# Mutations in a minibinder against a RelE/ParE family toxin

The target was a type II toxin-antitoxin system RelE/ParE family toxin from Streptosporangiaceae.

Target sequence: MAFTIILGSKIAEEQVDSLTDSEFAALMEVYETLRLVPENGEKLKREAPDGSAIRMITHRGIEVIYHIVGHAVEVVIIRVNRFPT

Starting binder sequence: SIDKILKRAREKLSIIEKGLIEQIEEAKKTGSLSPKRISILESMLSTYSSLKSELDSLGDSEEEKKKYIEKLERFAKSSPMGQLFYKNFIKN

In silico complex, binder last:
Amino acid sequence: MAFTIILGSKIAEEQVDSLTDSEFAALMEVYETLRLVPENGEKLKREAPDGSAIRMITHRGIEVIYHIVGHAVEVVIIRVNRFPT
Amino acid sequence: SIDKILKRAREKLSIIEKGLIEQIEEAKKTGSLSPKRISILESMLSTYSSLKSELDSLGDSEEEKKKYIEKLERFAKSSPMGQLFYKNFIKN
């Protein structure tokens, strides 16, 4: 099952636009995980408004915060942050 | 088993390839990504398409299948992209 990935806010859109090319490549590698196995991300203690768990993946200096809308087969990205190593 | 590993690899490569193709097509239609960002996606697509094409071309030889698995292992060692692919998809 392949999930559709959606940027869930203007803030997330702006964060993606501001990435370096190297950080963008890292995000696209995270997209592979989000399309196939988004449940592999670490559950945080917060929930999205629909009650789904907020999850996090870190990869190559970025942190992707998202939640899964299972009935729509969607991953909604909330934030894309730079993550200090 | 080798055949189970190859079946999983084929399924995952197909999904990744389709996702990248659709993403590139959408970006070109909407002008939403710079030429450099499109080039990054096309490079990723080229890598995965090559791996899938080789897999699709395998015969029934156990030696060929084992050599293909060794190629996947080398891909896993060669880059963060390969390491993530192997970790998330082949080993699970």

All structures and effects on binding described here were predicted by computation, and none was measured.

## 1. Leu33Ile and Leu84Glu

Binder Leu33, in a loop, rested on target Phe24, while Leu84 in binder helix 4 lay against target Glu29 and His59. The double mutant scored far below the starting design, which remained the working design. Ile33 only grazed target Phe24, and Glu84 only grazed target Thr33. Repulsion from target Glu29 may have contributed, but the two mutations were not separated.

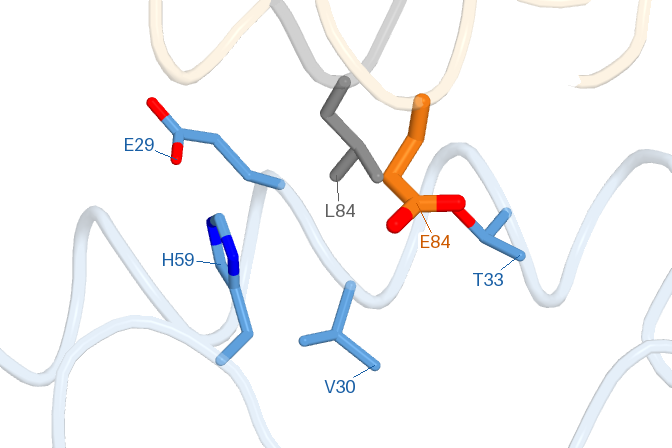
Leu84Glu, with the old side chain in gray, the new one in orange, and target Glu29, Val30, Thr33 and His59 in blue. Each close-up shows one of several predicted models, with close polar atoms joined by dashes; the text counts only contacts that most of the models share.

## 2. Gln23Gly

In binder helix 1, Gln23 contacted target Tyr31 and hydrogen-bonded to target Arg35. The glycine mutant was a poorer predicted binder. Gly23 made no lasting contact, although binder Asn88 and Phe89 gained contacts with target Asn40 and Val37, respectively. Removing the side chain probably cost packing, and glycine may also have loosened the helix.

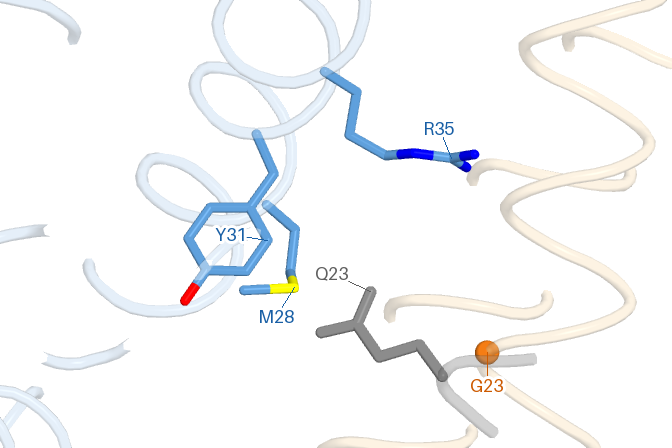
Gln23Gly beside target Met28, Tyr31 and Arg35.

## 3. Gln23Arg and Leu84Pro

This mutant replaced binder Gln23, which met target Tyr31 and Arg35, and binder Leu84, which met target Glu29 and His59. It scored far below the working design. Arg23 only brushed target Met28, Tyr31 and Arg35, while Pro84 sat against target Thr33. Like charges near target Arg35 and a proline within a helix were both plausible causes.

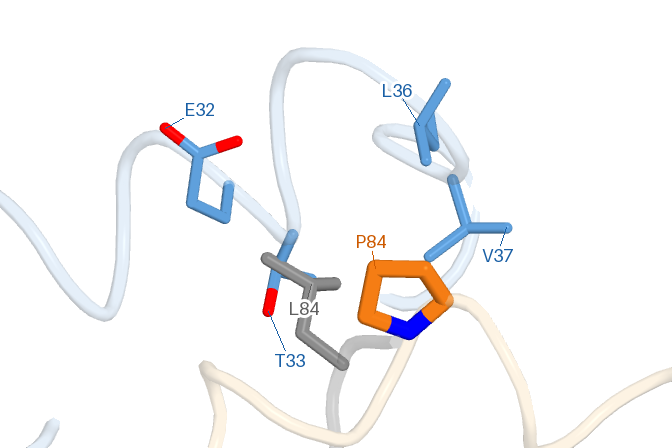
Leu84Pro near target Glu32, Thr33, Leu36 and Val37, with the old binder overlaid on the new pose.

## 4. Lys12Ala

Lys12 in binder helix 1 leaned on target Leu36. With alanine there, the mutant scored above the working design and took its place. Ala12 hardly reached target Leu36, while binder Leu41 gained contact with target Phe24. A small, helix-favoring residue may have suited this hydrophobic spot better than a long, charged one.

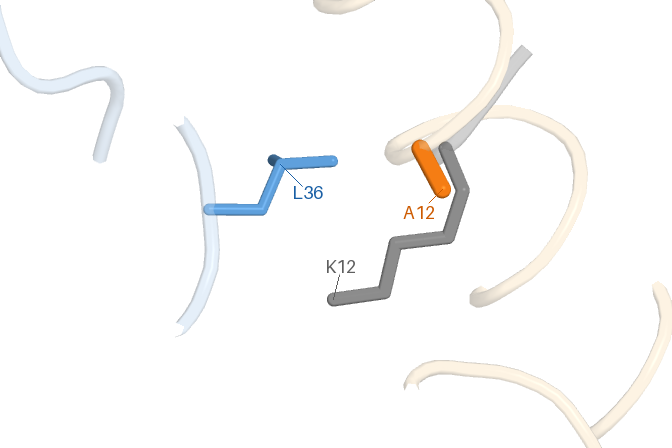
Lys12Ala next to target Leu36.

## 5. Asn88Phe

Asn88 in binder helix 4 now hydrogen-bonded to target Thr33 and Asn40 and lay against target Thr33 and Val37. Phenylalanine made the design a poorer predicted binder. Phe88 kept only the contact with target Val37, suggesting that the ring did not make up for the lost hydrogen bonds.

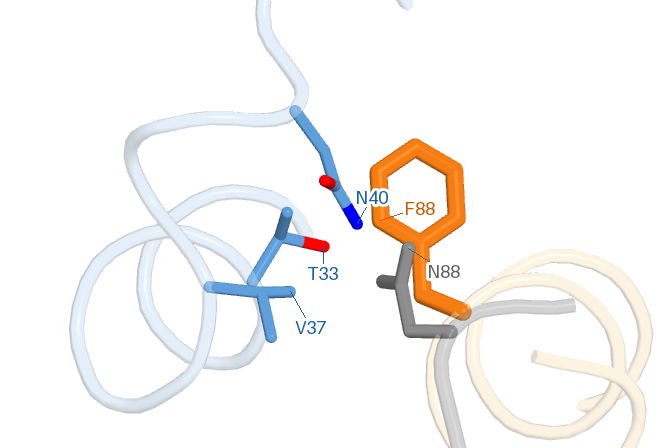
Asn88Phe with target Thr33, Val37 and Asn40.

## 6. Leu84His

Binder Leu84, in contact with target Glu29 and His59, was changed to histidine. This mutant scored below the working design. His84 only skimmed target Thr33 and Asn40, binder Pro80 left target Arg60, and binder Asn88 lost its hydrogen bond to target Thr33. The polar ring probably fitted less well and unsettled helix 4.

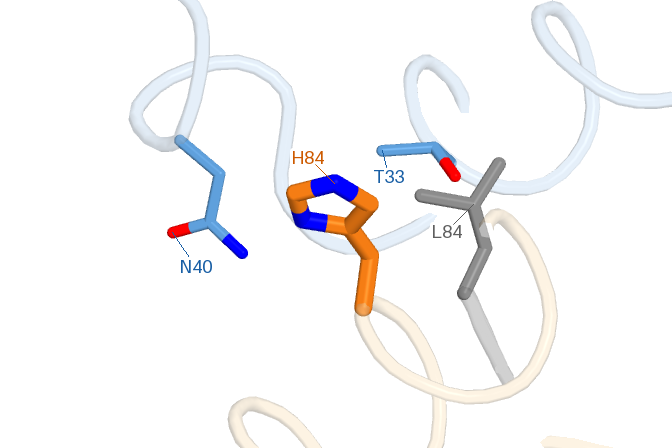
Leu84His near target Thr33 and Asn40, with the old binder overlaid on the new pose.

## 7. Gln23Phe and Asn88His

Aromatic rings replaced two binder amides: Gln23, hydrogen-bonded to target Arg35, and Asn88, hydrogen-bonded to target Thr33 and Asn40. The result was a much poorer predicted binder. Phe23 contacted target Met28 and Tyr31, and His88 contacted target Asn40, without those bonds. Binder Met81 gained target Thr33, Ile57 and His59 as neighbors, but binder Pro80 and Leu84 lost contacts. Helix 4 may have shifted unfavorably, though either mutation could have been responsible.

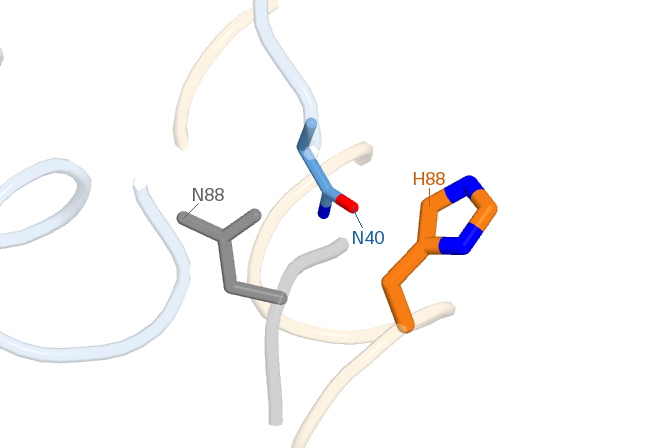
Asn88His beside target Asn40, with the old binder overlaid on the new pose.

## 8. Leu20Tyr and Asn88Glu

Leu20 in binder helix 1 scarcely reached target Arg35, whereas binder Asn88 engaged target Thr33, Val37 and Asn40. The double mutant was a better predicted binder, and both mutations joined Lys12Ala in the working design.

Tyr20 lay against target Met28 and Glu32, hydrogen-bonding to the Met28 backbone and to Glu32. Glu88 rested on target Val37 and Asn40. Binder Met81 gained contact with target Val30 and a backbone hydrogen bond to target Thr33, while binder Met44 and Leu84 left target Glu29. Tyrosine's combination of ring and hydroxyl offered a likely explanation, although this mutant alone could not assign the credit.

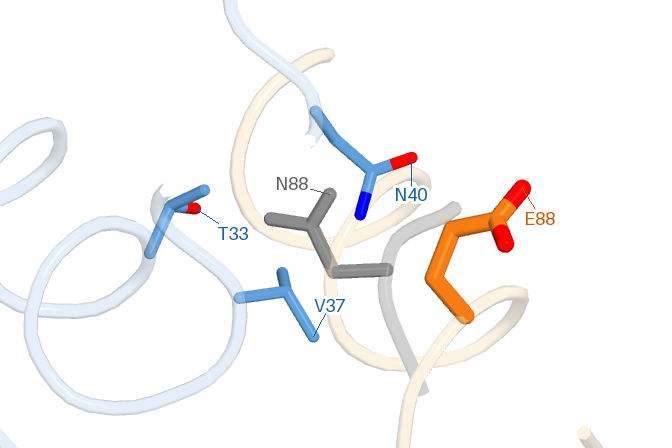
Asn88Glu with target Thr33, Val37 and Asn40.

## 9. Glu88Asn

Binder Glu88, which touched target Val37 and Asn40, was returned to asparagine. The mutant scored about level with the working design, so Glu88 stayed. Asn88 contacted only target Asn40. Because the reversal mattered so little, the preceding gain was most likely due to binder Tyr20.

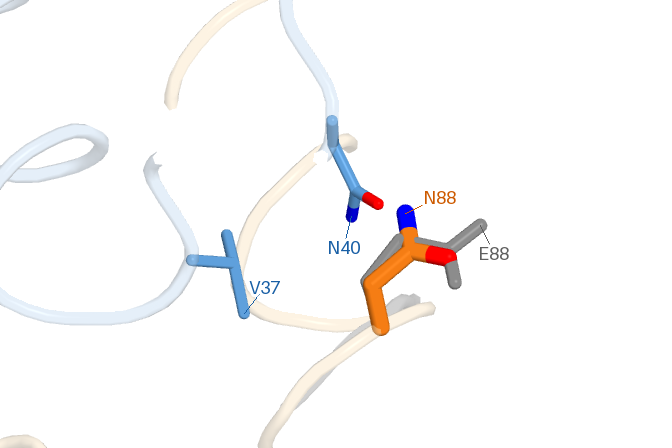
Glu88Asn beside target Val37 and Asn40.

## 10. Gln23Met

Methionine replaced binder Gln23, which hydrogen-bonded to target Arg35. Predicted binding was essentially unchanged, and glutamine was retained. Met23 settled against target Met28 and Tyr31, so nonpolar packing may have compensated for the hydrogen bond. A salt bridge between binder Arg37 and target Asp21 also disappeared, at no evident net cost.

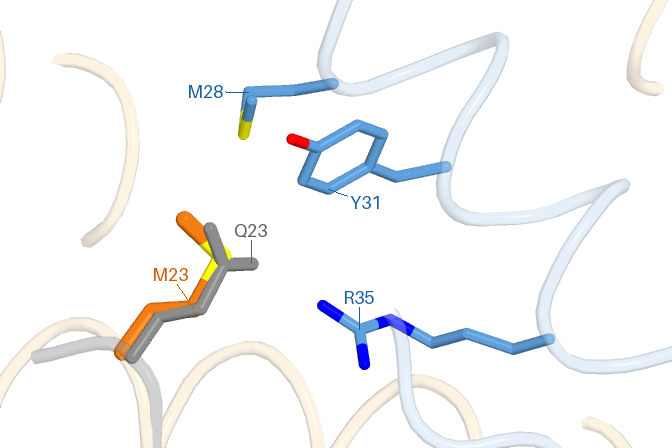
Gln23Met with target Met28, Tyr31 and Arg35.

## 11. Ala12Phe

Binder Ala12, by now seated against target Leu36, was enlarged to phenylalanine. The mutant scored far below the working design. Phe12 still touched target Leu36, but binder Tyr20 lost its packing against target Met28, binder Phe89 left target Val37, and the salt bridge to target Asp21 was lost. Together with the lysine result, this suggested that the site had little room for a large side chain.

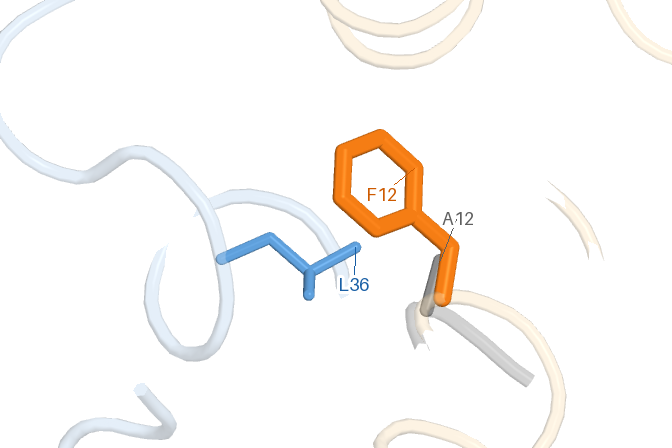
Ala12Phe next to target Leu36.

## 12. Gly19Glu and Pro80Ser

Gly19 in binder helix 1 and Pro80 in helix 4 made only glancing contact with target Arg35 and His59, respectively. Mutating both gave a much poorer predicted binder. Yet Glu19 formed a salt bridge with target Arg35, and Ser80 hydrogen-bonded to target Glu29 and Arg60. Losses along helix 1 may have outweighed these gains: binder Ala12 and Ile15 parted from target Leu36 and Ala2, respectively, and binder Tyr20 lost its bond to the target Met28 backbone.

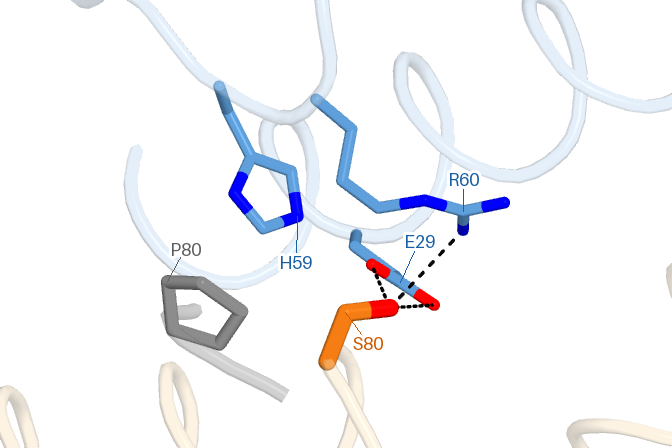
Pro80Ser near target Glu29, His59 and Arg60, with the old binder overlaid on the new pose.

## 13. Met81Glu

Met81 in binder helix 4 nestled among target Glu29, Val30, Thr33, Ile57 and His59, and its backbone hydrogen-bonded to Thr33. The glutamate mutant scored far below the working design. Glu81 made a backbone hydrogen bond to target Glu29 but brought a like charge close to it. The methionine's packing vanished, as did that of binder Leu84, so repulsion and lost nonpolar contact probably both contributed.

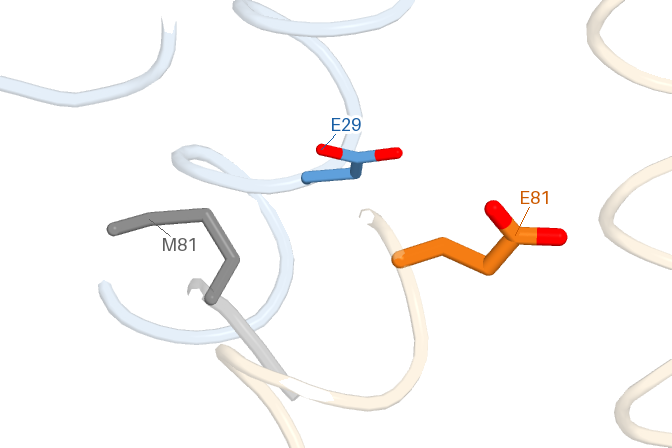
Met81Glu beside target Glu29, with the old binder overlaid on the new pose.

## 14. Arg37Glu

Arg37 in binder helix 2 hydrogen-bonded to the backbone of target Val16 and Leu19, paired with target Asp21 and lay on target Phe24. Reversing its charge produced a much poorer predicted binder. The complex could not be modelled reliably, leaving the new contacts unknown. Glutamate presumably could not donate hydrogen bonds to the backbone carbonyls and was repelled by target Asp21.

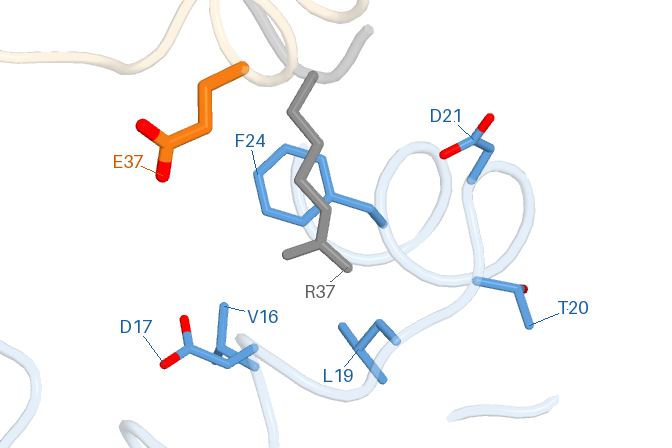
Arg37Glu with target Val16, Leu19, Asp21 and Phe24.

## 15. Met81His and Leu84Phe

Binder Met81 occupied the patch around target Val30 and Ile57, and binder Leu84 touched target Thr33 and Asn40. With rings at both positions, the mutant scored far below the working design. His81 left the patch and hydrogen-bonded to target Glu32. Phe84 met target Val37 and Asn40, while binder Glu88 lost its hold on that valine. Vacating the patch was a likely cause, though neither mutation was isolated.

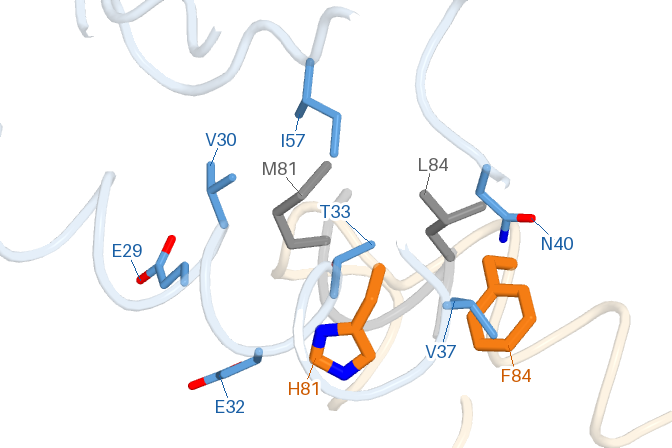
Met81His and Leu84Phe among target Val30, Glu32, Thr33, Val37, Asn40 and Ile57.

## 16. Tyr20Leu and Phe89Leu

Leucine replaced binder Tyr20, which bridged target Met28 and Glu32, and Phe89 in binder helix 4, which covered target Leu36 and Val37. This mutant was a much poorer predicted binder. Leu20 only brushed target Arg35, Leu89 had no stable partner, and binder Met44 and Met81 lost contact with target Ala25 and Thr33, respectively. The result fitted the inferred value of Tyr20 but left the share of Phe89 uncertain.

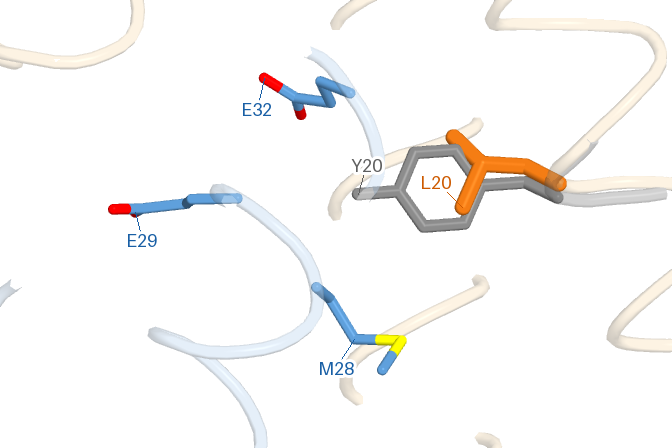
Tyr20Leu with target Met28, Glu29 and Glu32.

## 17. Met44Ile

In binder helix 2, Met44 lay across target Ala25 and Met28. The isoleucine mutant scored far below the working design. Ile44 only grazed target Met28 and Glu32, binder Ile40 left target Ala25, and the salt bridge to target Asp21 broke, although binder Ser79 gained a hydrogen bond to target Glu29. The shorter, β-branched side chain apparently lacked methionine's reach and flexibility.

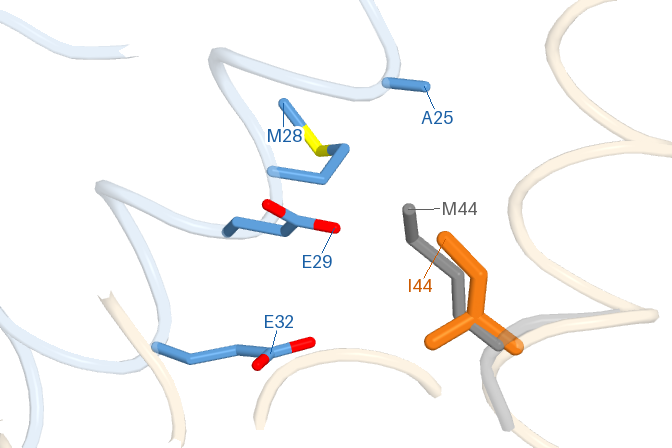
Met44Ile near target Ala25, Met28, Glu29 and Glu32.

## 18. Met81Ile and Leu84Tyr

This mutant altered binder Met81, in the patch around target Val30 and Ile57, and binder Leu84, beside target Thr33 and Asn40. It scored below the working design. Ile81 kept the backbone hydrogen bond to target Thr33 but rested on target Leu36, and Tyr84 contacted target Leu36 and Val37. Binder Phe85 and Glu88 lost contacts there, while binder Pro80 moved onto target Val30 and Thr33. Helix 4 seemed to have slid into a less favorable position.

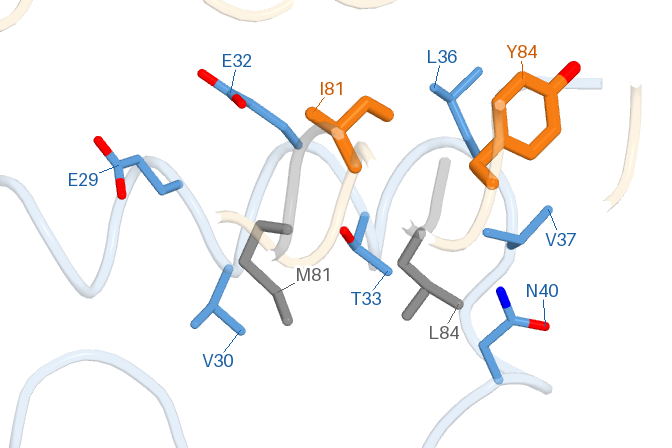
Met81Ile and Leu84Tyr among target Val30, Thr33, Leu36, Val37 and Asn40.

## 19. Ile15Met and Leu84Met

Ile15 in binder helix 1 touched target Ala2 and Leu36, and binder Leu84 touched target Thr33 and Asn40. Methionine at both sites gave a poorer predicted binder. Both kept their partners and Met15 also reached target Met1, but binder Ala12 lost contact with target Leu36. These small changes did not clearly explain the outcome.

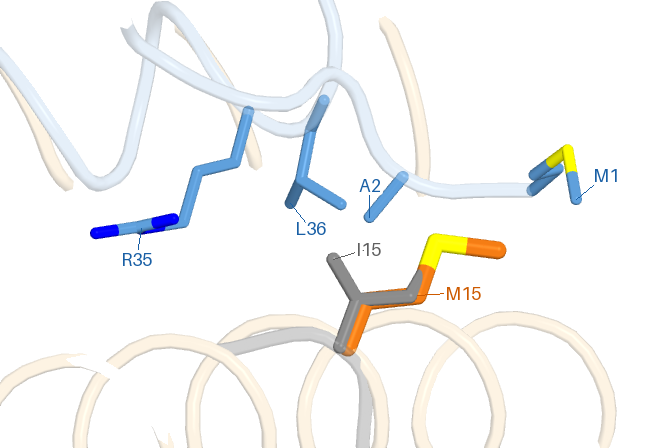
Ile15Met with target Met1, Ala2, Arg35 and Leu36.

## The best design and what the predictions favored

The best design was mutant 8, carrying Lys12Ala, Leu20Tyr and Asn88Glu. It scored far above the starting design, and its interface was predicted with confidence.

Final binder sequence: SIDKILKRAREALSIIEKGYIEQIEEAKKTGSLSPKRISILESMLSTYSSLKSELDSLGDSEEEKKKYIEKLERFAKSSPMGQLFYKEFIKN

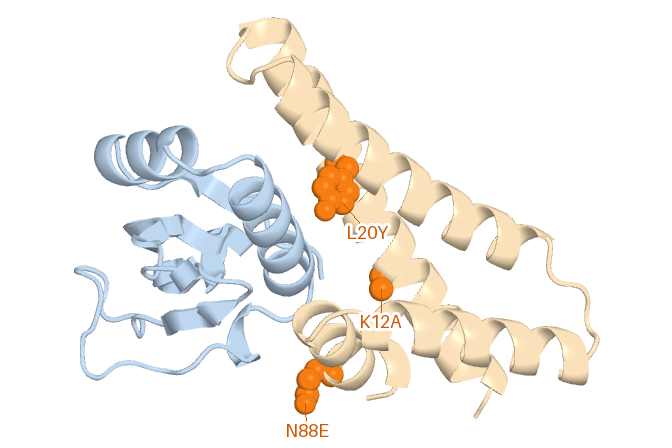
The final complex, with the target in pale blue, the binder in pale orange, and the Lys12Ala, Leu20Tyr and Asn88Glu side chains as orange spheres.

The predictions favored a binder that covered the target's helical face from Asp21 to Leu36 with nonpolar side chains, supported by well-placed hydrogen bonds. In binder helix 1, this meant a small residue at position 12 beside target Leu36 and a tyrosine at 20 reaching target Met28 and Glu32. Position 23 accepted glutamine or methionine, both long enough to reach the target.

In binder helix 2, the models favored arginine at 37, facing the backbone of target Val16 and Leu19, and flexible methionine at 44, over target Ala25 and Met28. In helix 4, they favored methionine at 81 near target Val30 and Ile57, leucine at 84, and polar asparagine or glutamate at 88. Binder Phe89 covered target Leu36 and Val37, although it was never mutated alone.

Predicted binding suffered with glutamate at binder positions 37 or 81, both near acidic target residues, and with phenylalanine at 12 or 88, glycine at 23, isoleucine at 44 or histidine at 84. The predictions also argued against adding polar contacts at the expense of established packing.